Nanobody against a DUF465 domain protein: which side chains suit the site?

The target is a DUF465 domain-containing protein from Bradyrhizobium, possibly one domain of it. The binder is a nanobody of 119 residues, numbered sequentially along the chain. Everything below, structures and outcomes alike, is computed, and nothing has been measured.

Target sequence: MTPKFEAEVAQLAREIKARRRYIDDQGALIDVLERDGHDVLEQRNALAKERSDLAVRIARHFRLLEQIASDDLPVRG

Starting binder sequence: EVQLVESGGGVVQPGGSLRLSCAASGSIFSDDFMAWYRQAPGKQRELVALIYDDDFAASADSVKGRFTISRVNAKDTVYLQMNSLRPEDTALYYCYMFTIAGGSYHRYWGQGTLVTVSS

In silico complex, binder last:
Amino acid sequence: MTPKFEAEVAQLAREIKARRRYIDDQGALIDVLERDGHDVLEQRNALAKERSDLAVRIARHFRLLEQIASDDLPVRG
Amino acid sequence: EVQLVESGGGVVQPGGSLRLSCAASGSIFSDDFMAWYRQAPGKQRELVALIYDDDFAASADSVKGRFTISRVNAKDTVYLQMNSLRPEDTALYYCYMFTIAGGSYHRYWGQGTLVTVSS
């Protein structure tokens, strides 16, 4: 496995974590605003797009991790 | 460095359950993720389940709803709860850790624990 590949794996893990934290925080905020009577339609639409982006990144992360397993063959000997 | 030791493998009948454990020792770190992979005879090693350092977990479609990866906060131990086991789950199960330490990437594999599902 090349250093570029490992860097992408690490970068995706960090991005996924950061996006999940953002999505969770925004979801909680939107729920509070809605209970308080605010119109949150734009915020919910933006959050839906963030959730879709996260799903794509998770799928890519799984694909890279499957490739790591293929490339990480035991050393003969 | 880090050493990973798996345990909990064994022989079980279809429909049965097993719980695998992976104990990590050495310079333990939480800025990363851990995973379970498995390798059936004659097949490539495949990802089964993954848990990030904030305990968010994801699993492969082939085991979704049957296998659950989890972590114990006070221990650097990761579990794989395996329910509704099928003969195709027969494999050598490996614990995996990916970590960033000292500005470098580190990857650790356990030696594997064998799970056999047969009648």
């Amino acid at each position: 496995m090349t250093p570029k590949f490992e860097a992408e794996v690490a970068q995706l893990a960090r991005e996924i974590k950061a996006r999940r934290r953002y999505i969770d925080d925004q979801g909680a905020l939107i729920d509070v605003l809605e209970r308080d009577g605010h119109d949150v339609l734009e915020q919910r639409n933006a959050l839906a797009k963030e959730r879709s982006d996260l799903a794509v990144r998770i799928a890519r992360h799984f694909r890279l991790l499957e490739q790591i397993a293929s490339d990480d063959l035991p050393v003969r000997g | 460095e880090v050493q990973l030791v798996e345990s909990g493998g064994g022989v079980v009948q279809p429909g049965g359950s097993l719980r695998l454990s992976c104990a990590a020792s050495g310079s333990i770190f939480s800025d990363d993720f851990m995973a379970w992979y498995r390798q059936a005879p004659g097949k490539q090693r495949e990802l089964v389940a993954l848990i990030y350092d904030d305990d968010f977990a994801a699993s492969a479609d082939s085991v979704k709803g049957r296998f659950t990866i989890s972590r114990v906060n006070a221990k650097d131990t990761v579990y794989l709860q395996m329910n509704s086991l099928r003969p195709e789950d027969t494999a050598l199960y490996y614990c995996y850790m990916f970590t960033i330490a000292g500005g470098s990437y580190h990857r650790y594999w356990g030696q594997g624990t064998l799970v056999t599902v047969s009648s």

The site is mostly helical. The target's Val9, Ala10, Ala13, Ile16, Ile58, Phe62 and Leu65 offer a nonpolar surface, while its Glu6, Arg14, Lys17, Arg20 and Glu66 add charge. In the starting model, the binder's CDR1 and CDR2 cover much of the nonpolar surface and place aspartates near Lys17 and Arg20. CDR3 lies along the target's first helix, near Glu6 and Ala10. Each design below is compared with the running best, which at first is the starting binder.

If you tried arginine in place of Ser59 and asparagine in place of Tyr105 in the binder, what outcome for binding would you anticipate? Ser59, in CDR2, only grazes the target's Phe62; Tyr105, in CDR3, lies against Glu6, Ala7 and Ala10.

Result: Essentially no change is predicted, and the running best stays. Arg59 still only grazes Phe62, and Asn105 keeps just Glu6. The tyrosine's extra contacts probably add little.

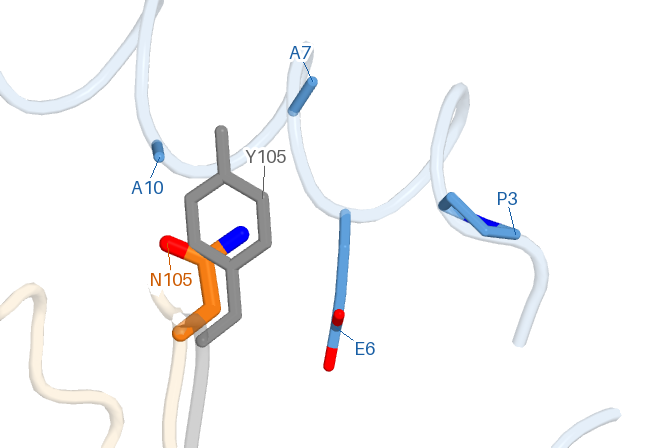
Asparagine (orange) in place of the binder's Tyr105 (gray), near the target's Pro3, Glu6, Ala7 and Ala10 (blue). Here and below, any dashes link polar atoms that lie close in one sampled model; only those that persist from model to model count as bonds in the text.

Does glutamine in place of Asp31 hurt the binder's binding? This CDR1 aspartate forms a salt bridge with the target's Lys17.

Result: No, predicted binding is essentially unchanged, and the edit is not carried forward. Gln31 makes no lasting contact with the target. Here the salt bridge seems dispensable, perhaps because the binder has other acidic residues near Lys17.

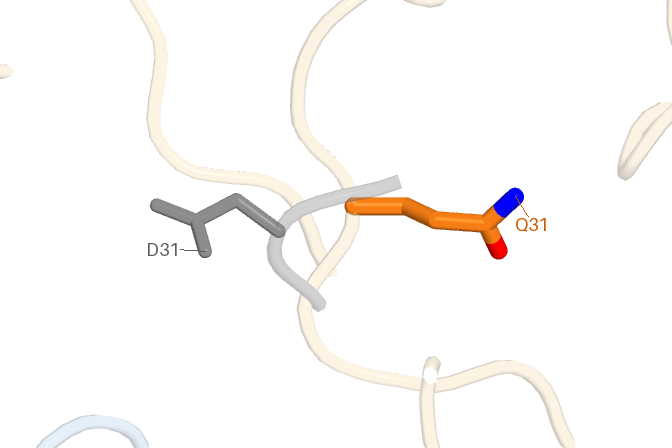
Glutamine in place of the binder's Asp31, with the old binder laid onto the new pose and no target residue close enough to be drawn.

Could I trouble you to assess whether serine in place of both Ala58 and Arg107 turns this binder into a better or a worse binder? Ala58, in CDR2, touches the target's Phe62. Arg107, in CDR3, lies against Met1 and forms salt bridges with Glu6 and Asp72.

Result: Neither; it is predicted to stay comparable, and the running best stands. Ser58 brushes Ile58 and Phe62, and Ser107 hardly reaches Met1. The binder's Phe98 now also meets Glu6, which may offset some of the loss.

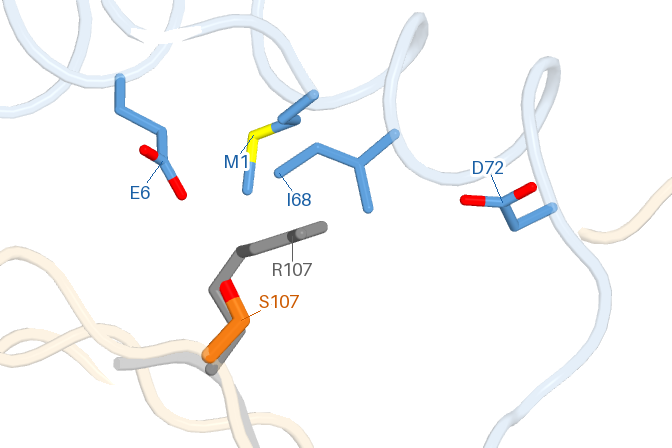
Serine in place of the binder's Arg107, near the target's Met1, Glu6, Ile68 and Asp72.

My supervisor asked me to check this, so I would be grateful for your help: is the version with glutamine in place of Arg107 a better binder than the running best? The arginine has the same contacts as before: Met1, plus salt bridges to the target's Glu6 and Asp72.

Result: No, they're predicted to be on par, and Arg107 is kept. Gln107 still rests on Met1 and hydrogen-bonds to Glu6. A polar, uncharged side chain appears to serve about as well as a charged one here.

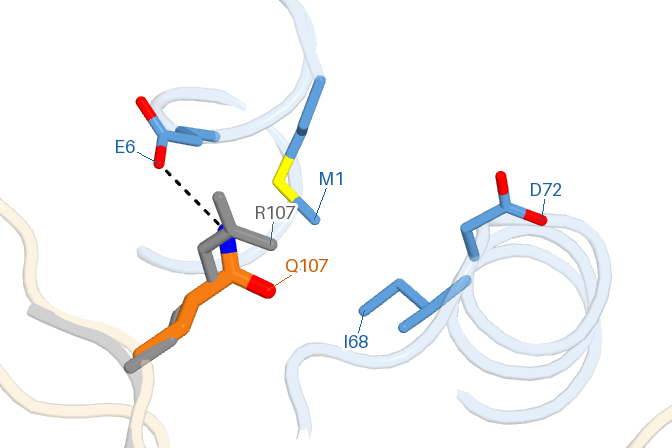
Glutamine in place of the binder's Arg107, near the target's Met1, Glu6, Ile68 and Asp72.

If you tried leucine in place of Phe56 in the binder, what outcome for binding would you anticipate? The CDR2 phenylalanine lies against the target's Arg20 and Ile58.

Result: An improvement is predicted, and this design becomes the running best. Leu56 touches the same two residues. Around it, the binder's Asp55 gains a salt bridge with Arg20, while Asp53 and Asp54 lose theirs with Lys17 and Arg20. The smaller side chain may suit the spot better, though the contacts alone do not settle why.

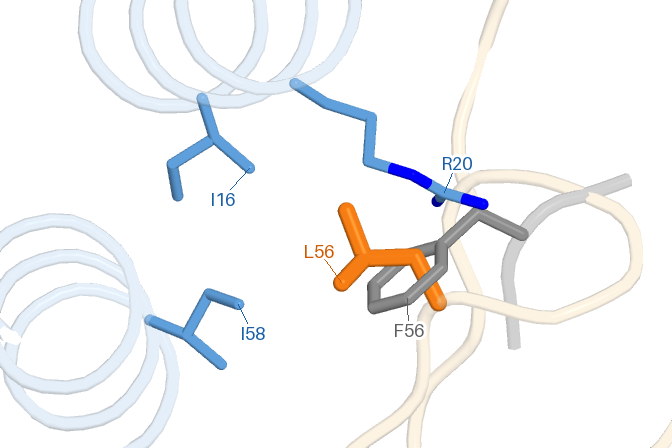
Leucine in place of the binder's Phe56, near the target's Ile16, Arg20 and Ile58.

Does the pair of edits phenylalanine in place of Leu50 and isoleucine in place of Leu56 hurt the binder's binding? Both sit in CDR2: Leu50 touches the target's Phe62, and Leu56 touches Arg20 and Ile58.

Result: Yes, it is predicted to hurt binding, so both leucines stay. Phe50 reaches Phe62 and Leu65, but Ile56 trades Ile58 for Ile16 and Lys17 while keeping Arg20. The binder's Phe33 also loses Ala13 and His61. The larger ring may disturb its neighbours, but this pair cannot say which edit matters.

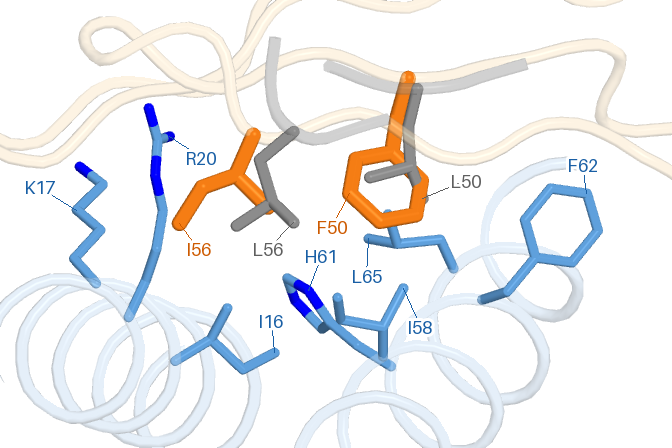
Phenylalanine in place of the binder's Leu50 and isoleucine in place of Leu56, near the target's Ile16, Lys17, Arg20, Ile58, His61, Phe62 and Leu65.

Could I trouble you to assess whether aspartate in place of Tyr52 turns this binder into a better or a worse binder? The CDR2 tyrosine lies against the target's Ile16, Ile58 and His61, and hydrogen-bonds to His61.

Result: A far worse binder, by prediction, so Tyr52 remains. The model does not place Asp52 reliably, so its contacts cannot be read. A small charged side chain probably cannot replace an aromatic one against this largely nonpolar patch.

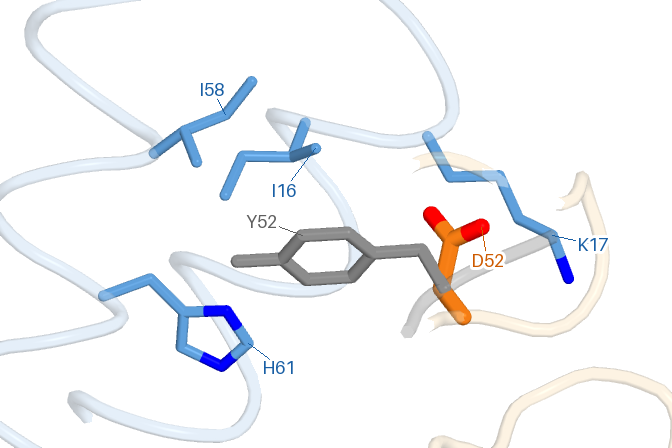
Aspartate in place of the binder's Tyr52, near the target's Ile16, Lys17, Ile58 and His61.

My supervisor asked me to check this, so I would be grateful for your help: is the version with alanine in place of Tyr105 a better binder than the running best? The tyrosine still lies against the target's Glu6, Ala7 and Ala10.

Result: No, they're predicted to be on par, and the running best is unchanged. Ala105 touches only Glu6. As with asparagine here, losing the ring costs little, so its contacts probably contribute little.

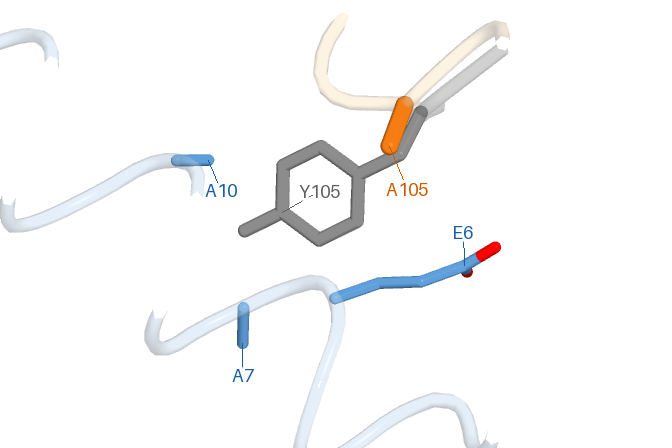
Alanine in place of the binder's Tyr105, near the target's Glu6, Ala7 and Ala10.

If you tried phenylalanine in place of Leu50 alone, what outcome for binding would you anticipate? Leu50 touches the target's Phe62.

Result: A decline is predicted, and Leu50 stays. Phe50 adds contact with Leu65, and the binder's Asp53 gains a salt bridge with Lys17, but Tyr52 loses Ile58. The bulkier ring may fit poorly among its neighbours. This edit is enough for a decline without any change at Leu56.

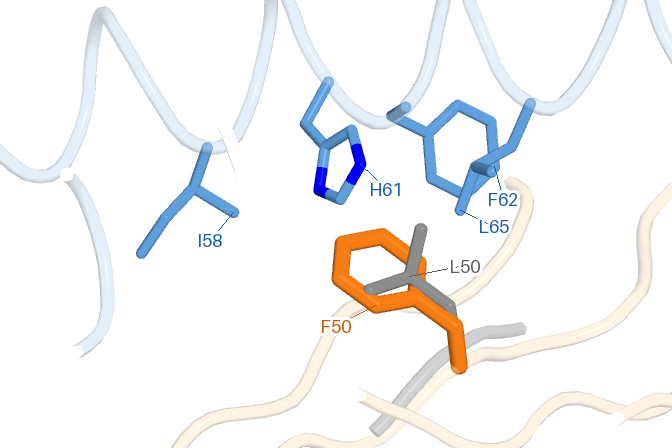
Phenylalanine in place of the binder's Leu50, near the target's Ile58, His61, Phe62 and Leu65.

Does proline in place of Tyr52 hurt the binder's binding? At stake are the tyrosine's contacts with the target's Ile16, Ile58 and His61, including the hydrogen bond to His61.

Result: Yes, it is predicted to hurt binding, and the edit is dropped. Pro52 touches only Ile16. The binder's Leu50 now reaches His61 and Asp53 lies against Lys17, but these gains do not seem to repay the lost aromatic ring and hydrogen bond.

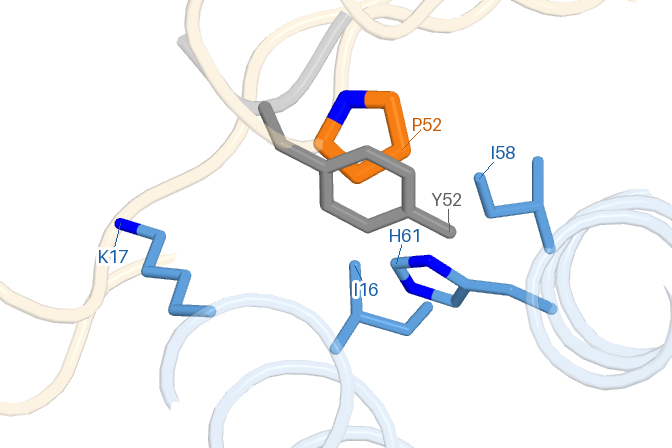
Proline in place of the binder's Tyr52, near the target's Ile16, Lys17, Ile58 and His61.

Could I trouble you to assess whether phenylalanine in place of Ala58 and proline in place of Phe98 turn this binder into a better or a worse binder? Ala58 touches the target's Phe62; Phe98, in CDR3, lies against Val9 and Ala10.

Result: A worse binder, by prediction, and neither edit is kept. Phe58 shifts to Ile58, while Pro98 has no lasting contact. Loss of the aromatic side chain at 98 is a plausible cause, but the two edits are not separated.

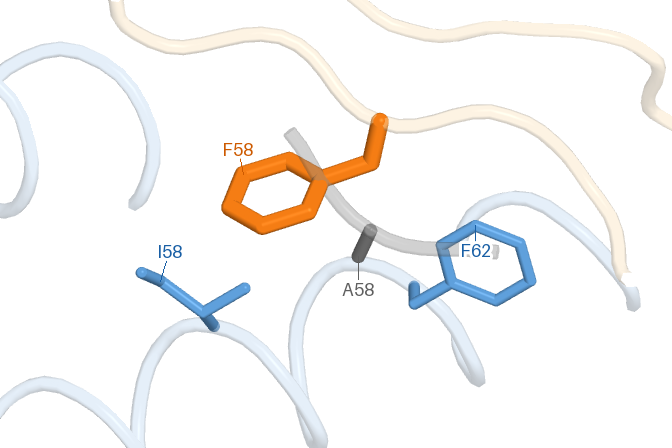
Phenylalanine in place of the binder's Ala58, near the target's Ile58 and Phe62.

My supervisor asked me to check this, so I would be grateful for your help: is the version with aspartate in place of Tyr105 and glutamine in place of Arg107 a better binder than the running best? Tyr105 touches the target's Glu6, Ala7 and Ala10; Arg107 touches Met1 and forms a salt bridge with Glu6.

Result: Yes, it's predicted to be the better binder, and both edits are carried forward. Asp105 only grazes Arg76, and Gln107 keeps Met1. Elsewhere the binder's Asp53 gains a salt bridge with Lys17 and Phe98 reaches Glu6. Those gains may help, but the credit cannot be divided between the edits.

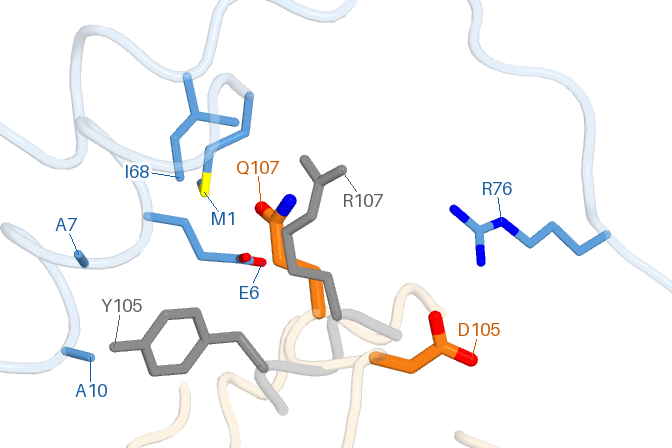
Aspartate in place of the binder's Tyr105 and glutamine in place of Arg107, near the target's Met1, Glu6, Ala7, Ala10, Ile68 and Arg76.

If you tried leucine in place of Ile100 and asparagine in place of His106, what outcome for binding would you anticipate? Both are in CDR3: Ile100 lies against the target's Ala10, Ala13 and Arg14, and His106 against Glu6.

Result: An improvement is predicted, and this design becomes the running best. Leu100 keeps its contacts and adds a hydrogen bond from its backbone to Arg14. Asn106 still touches Glu6 and now hydrogen-bonds to it. The added polar contacts may explain the gain, with the share of each edit unknown.

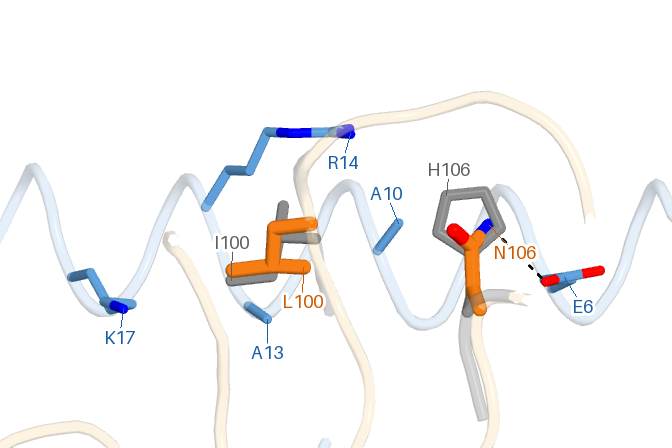
Leucine in place of the binder's Ile100 and asparagine in place of His106, near the target's Glu6, Ala10, Ala13, Arg14 and Lys17.

Does the combination of leucine in place of Phe33 and valine in place of Gln107 hurt the binder's binding? Phe33, in CDR1, lies against the target's Val9, Ala13, His61 and Leu65; Gln107 touches Met1.

Result: Yes, it is predicted to hurt binding badly, and the running best stays. Leu33 keeps only Leu65, and Val107 has no lasting contact. The smaller side chain at 33 probably leaves much of the nonpolar surface uncovered, though valine's part is not isolated.

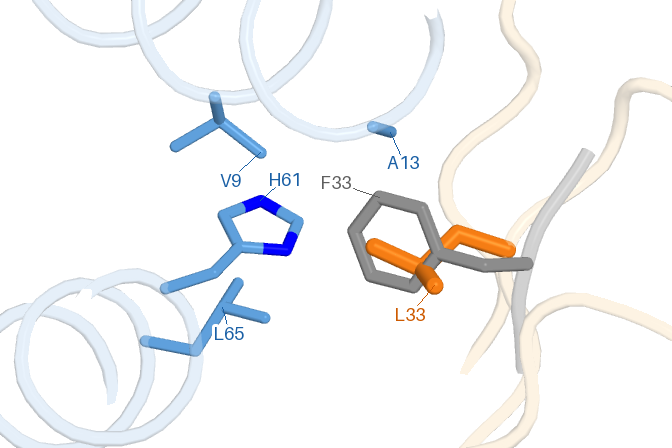
Leucine in place of the binder's Phe33, near the target's Val9, Ala13, His61 and Leu65.

Could I trouble you to assess whether glutamine in place of Asp55 and phenylalanine in place of Leu56 turn this binder into a better or a worse binder? Asp55 forms a salt bridge with the target's Arg20; Leu56 lies against Arg20 and Ile58.

Result: A far worse binder, by prediction, so both residues are retained. Gln55 loses its partner, while Phe56 adds contact with Leu54. The binder's Asp31 and Asp53 also lose their salt bridges with Lys17. Losing negative charge near Arg20 may contribute, but the edits came together.

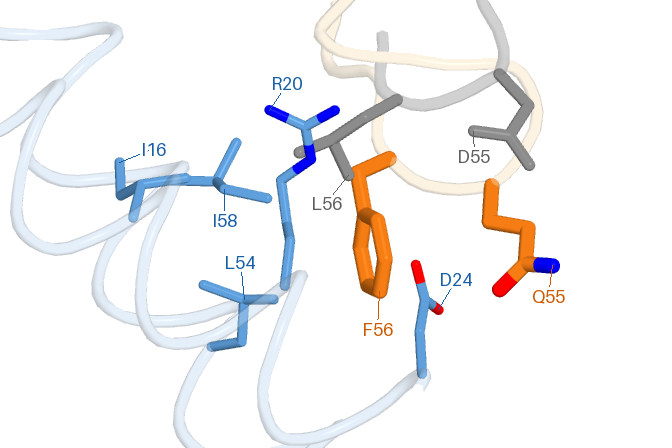
Glutamine in place of the binder's Asp55 and phenylalanine in place of Leu56, near the target's Ile16, Arg20, Asp24, Leu54 and Ile58.

My supervisor asked me to check this, so I would be grateful for your help: is the version with isoleucine in place of Leu50 and lysine in place of Asp53 a better binder than the running best? Leu50 touches the target's Phe62, and Asp53 forms a salt bridge with Lys17.

Result: No, it's predicted to be a far poorer binder, and it is set aside. Ile50 touches Phe62 and Leu65, but Lys53 finds no lasting partner, and the binder's Asp31, Asp32 and Tyr52 all lose Lys17. Repulsion between two lysines is a likely contributor, though not a proven one.

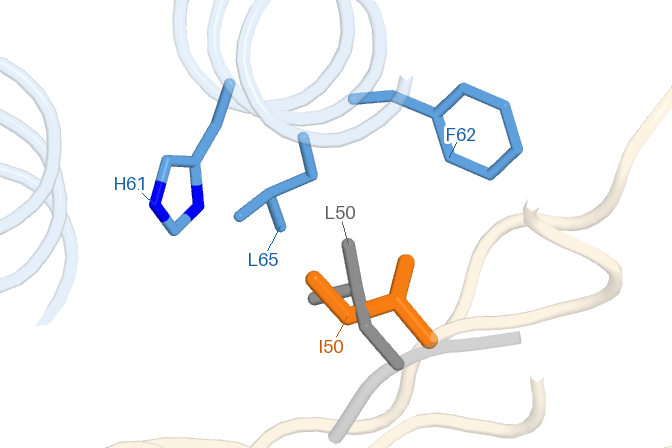
Isoleucine in place of the binder's Leu50, near the target's His61, Phe62 and Leu65.

If you tried lysine in place of Leu50 and glycine in place of Tyr96, what outcome for binding would you anticipate? Leu50 touches the target's Phe62; Tyr96, in CDR3, only skims Met1 and Ile68.

Result: A large decline is predicted, and the running best holds. Neither new residue is placed reliably, so no contacts can be read. A charged lysine is probably unwelcome beside Phe62, but the pair leaves glycine's effect open.

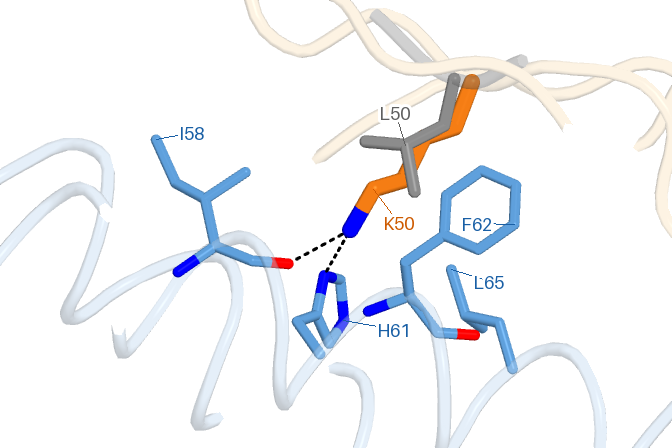
Lysine in place of the binder's Leu50, near the target's Ile58, His61, Phe62 and Leu65.

Does aspartate in place of Leu56 hurt the binder's binding? The leucine lies against the target's Arg20 and Ile58.

Result: Yes, it is predicted to hurt binding badly, and Leu56 stays. Asp56 forms a salt bridge with Arg20 and still touches Ile58, yet the binder's Asp31, Asp32 and Tyr52 lose their contacts with Lys17. The new charge pair seems unable to make up for a lost nonpolar side chain.

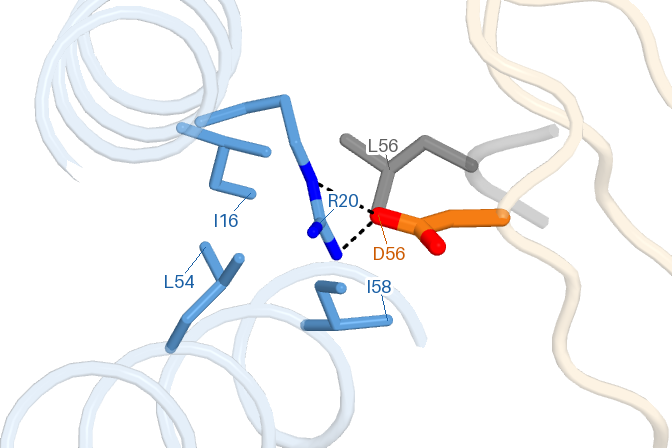
Aspartate in place of the binder's Leu56, near the target's Ile16, Arg20, Leu54 and Ile58.

Could I trouble you to assess whether leucine in place of Asp31 and asparagine in place of Asp32 turn this binder into a better or a worse binder? In CDR1, Asp31 forms a salt bridge with the target's Lys17, and the backbone of Asp32 hydrogen-bonds to the same lysine.

Result: A worse binder, by prediction, and neither edit is adopted. Leu31 lies against Lys17, but Asn32 makes no lasting contact, and the binder's Leu100 loses its backbone hydrogen bond to Arg14. Removing two negative charges near Lys17 may weaken the attraction, with neither edit singled out.

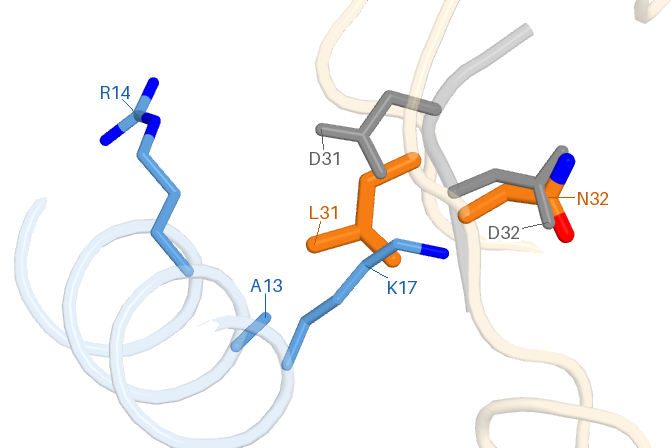
Leucine in place of the binder's Asp31 and asparagine in place of Asp32, near the target's Ala13, Arg14 and Lys17.

The overall best is therefore the design with Leu56, Leu100, Asp105, Asn106 and Gln107. It is predicted to be far better than the starting binder, and its modelled interface is confident.

Final binder sequence: EVQLVESGGGVVQPGGSLRLSCAASGSIFSDDFMAWYRQAPGKQRELVALIYDDDLAASADSVKGRFTISRVNAKDTVYLQMNSLRPEDTALYYCYMFTLAGGSDNQYWGQGTLVTVSS

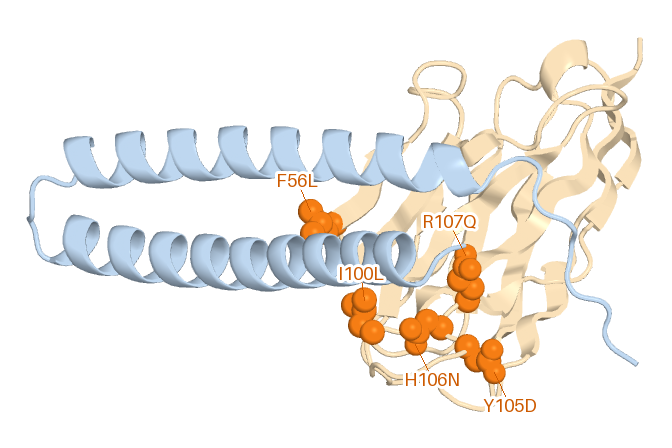
The whole final complex, with the target in pale blue, the binder in pale orange and the side chains that differ from the start as orange spheres.

What does this target want from a binder? The predictions favor a nonpolar core in CDR1 and CDR2. Tyr52 is the clearest case: both replacements lose its aromatic contacts and are predicted to weaken binding. Leu50 is best left alone, since phenylalanine alone brings a decline; isoleucine and lysine were tried only alongside other edits. At 56, leucine is favored over phenylalanine, and aspartate is strongly disfavored even though it pairs with Arg20. Phe33 and Phe98 look valuable for their broad nonpolar contacts, but each was tested only in a pair.

Around that core, the predictions favor acidic residues facing the target's Lys17 and Arg20. Asp53 and Asp55 fit this role, though their replacements were also paired with other edits. Asp31 alone proved replaceable by glutamine in the starting binder, so no single salt bridge should be assumed essential.

The CDR3 edge near Glu6 and Met1 is more tolerant. Tyr105 can become asparagine or alanine with little predicted change, and Arg107 can become glutamine. Aspartate at 105 with glutamine at 107 is favored as a pair, as is leucine at 100 with asparagine at 106. What the predictions advise avoiding is charge in place of the nonpolar or aromatic CDR2 side chains, and extra bulk at Leu50.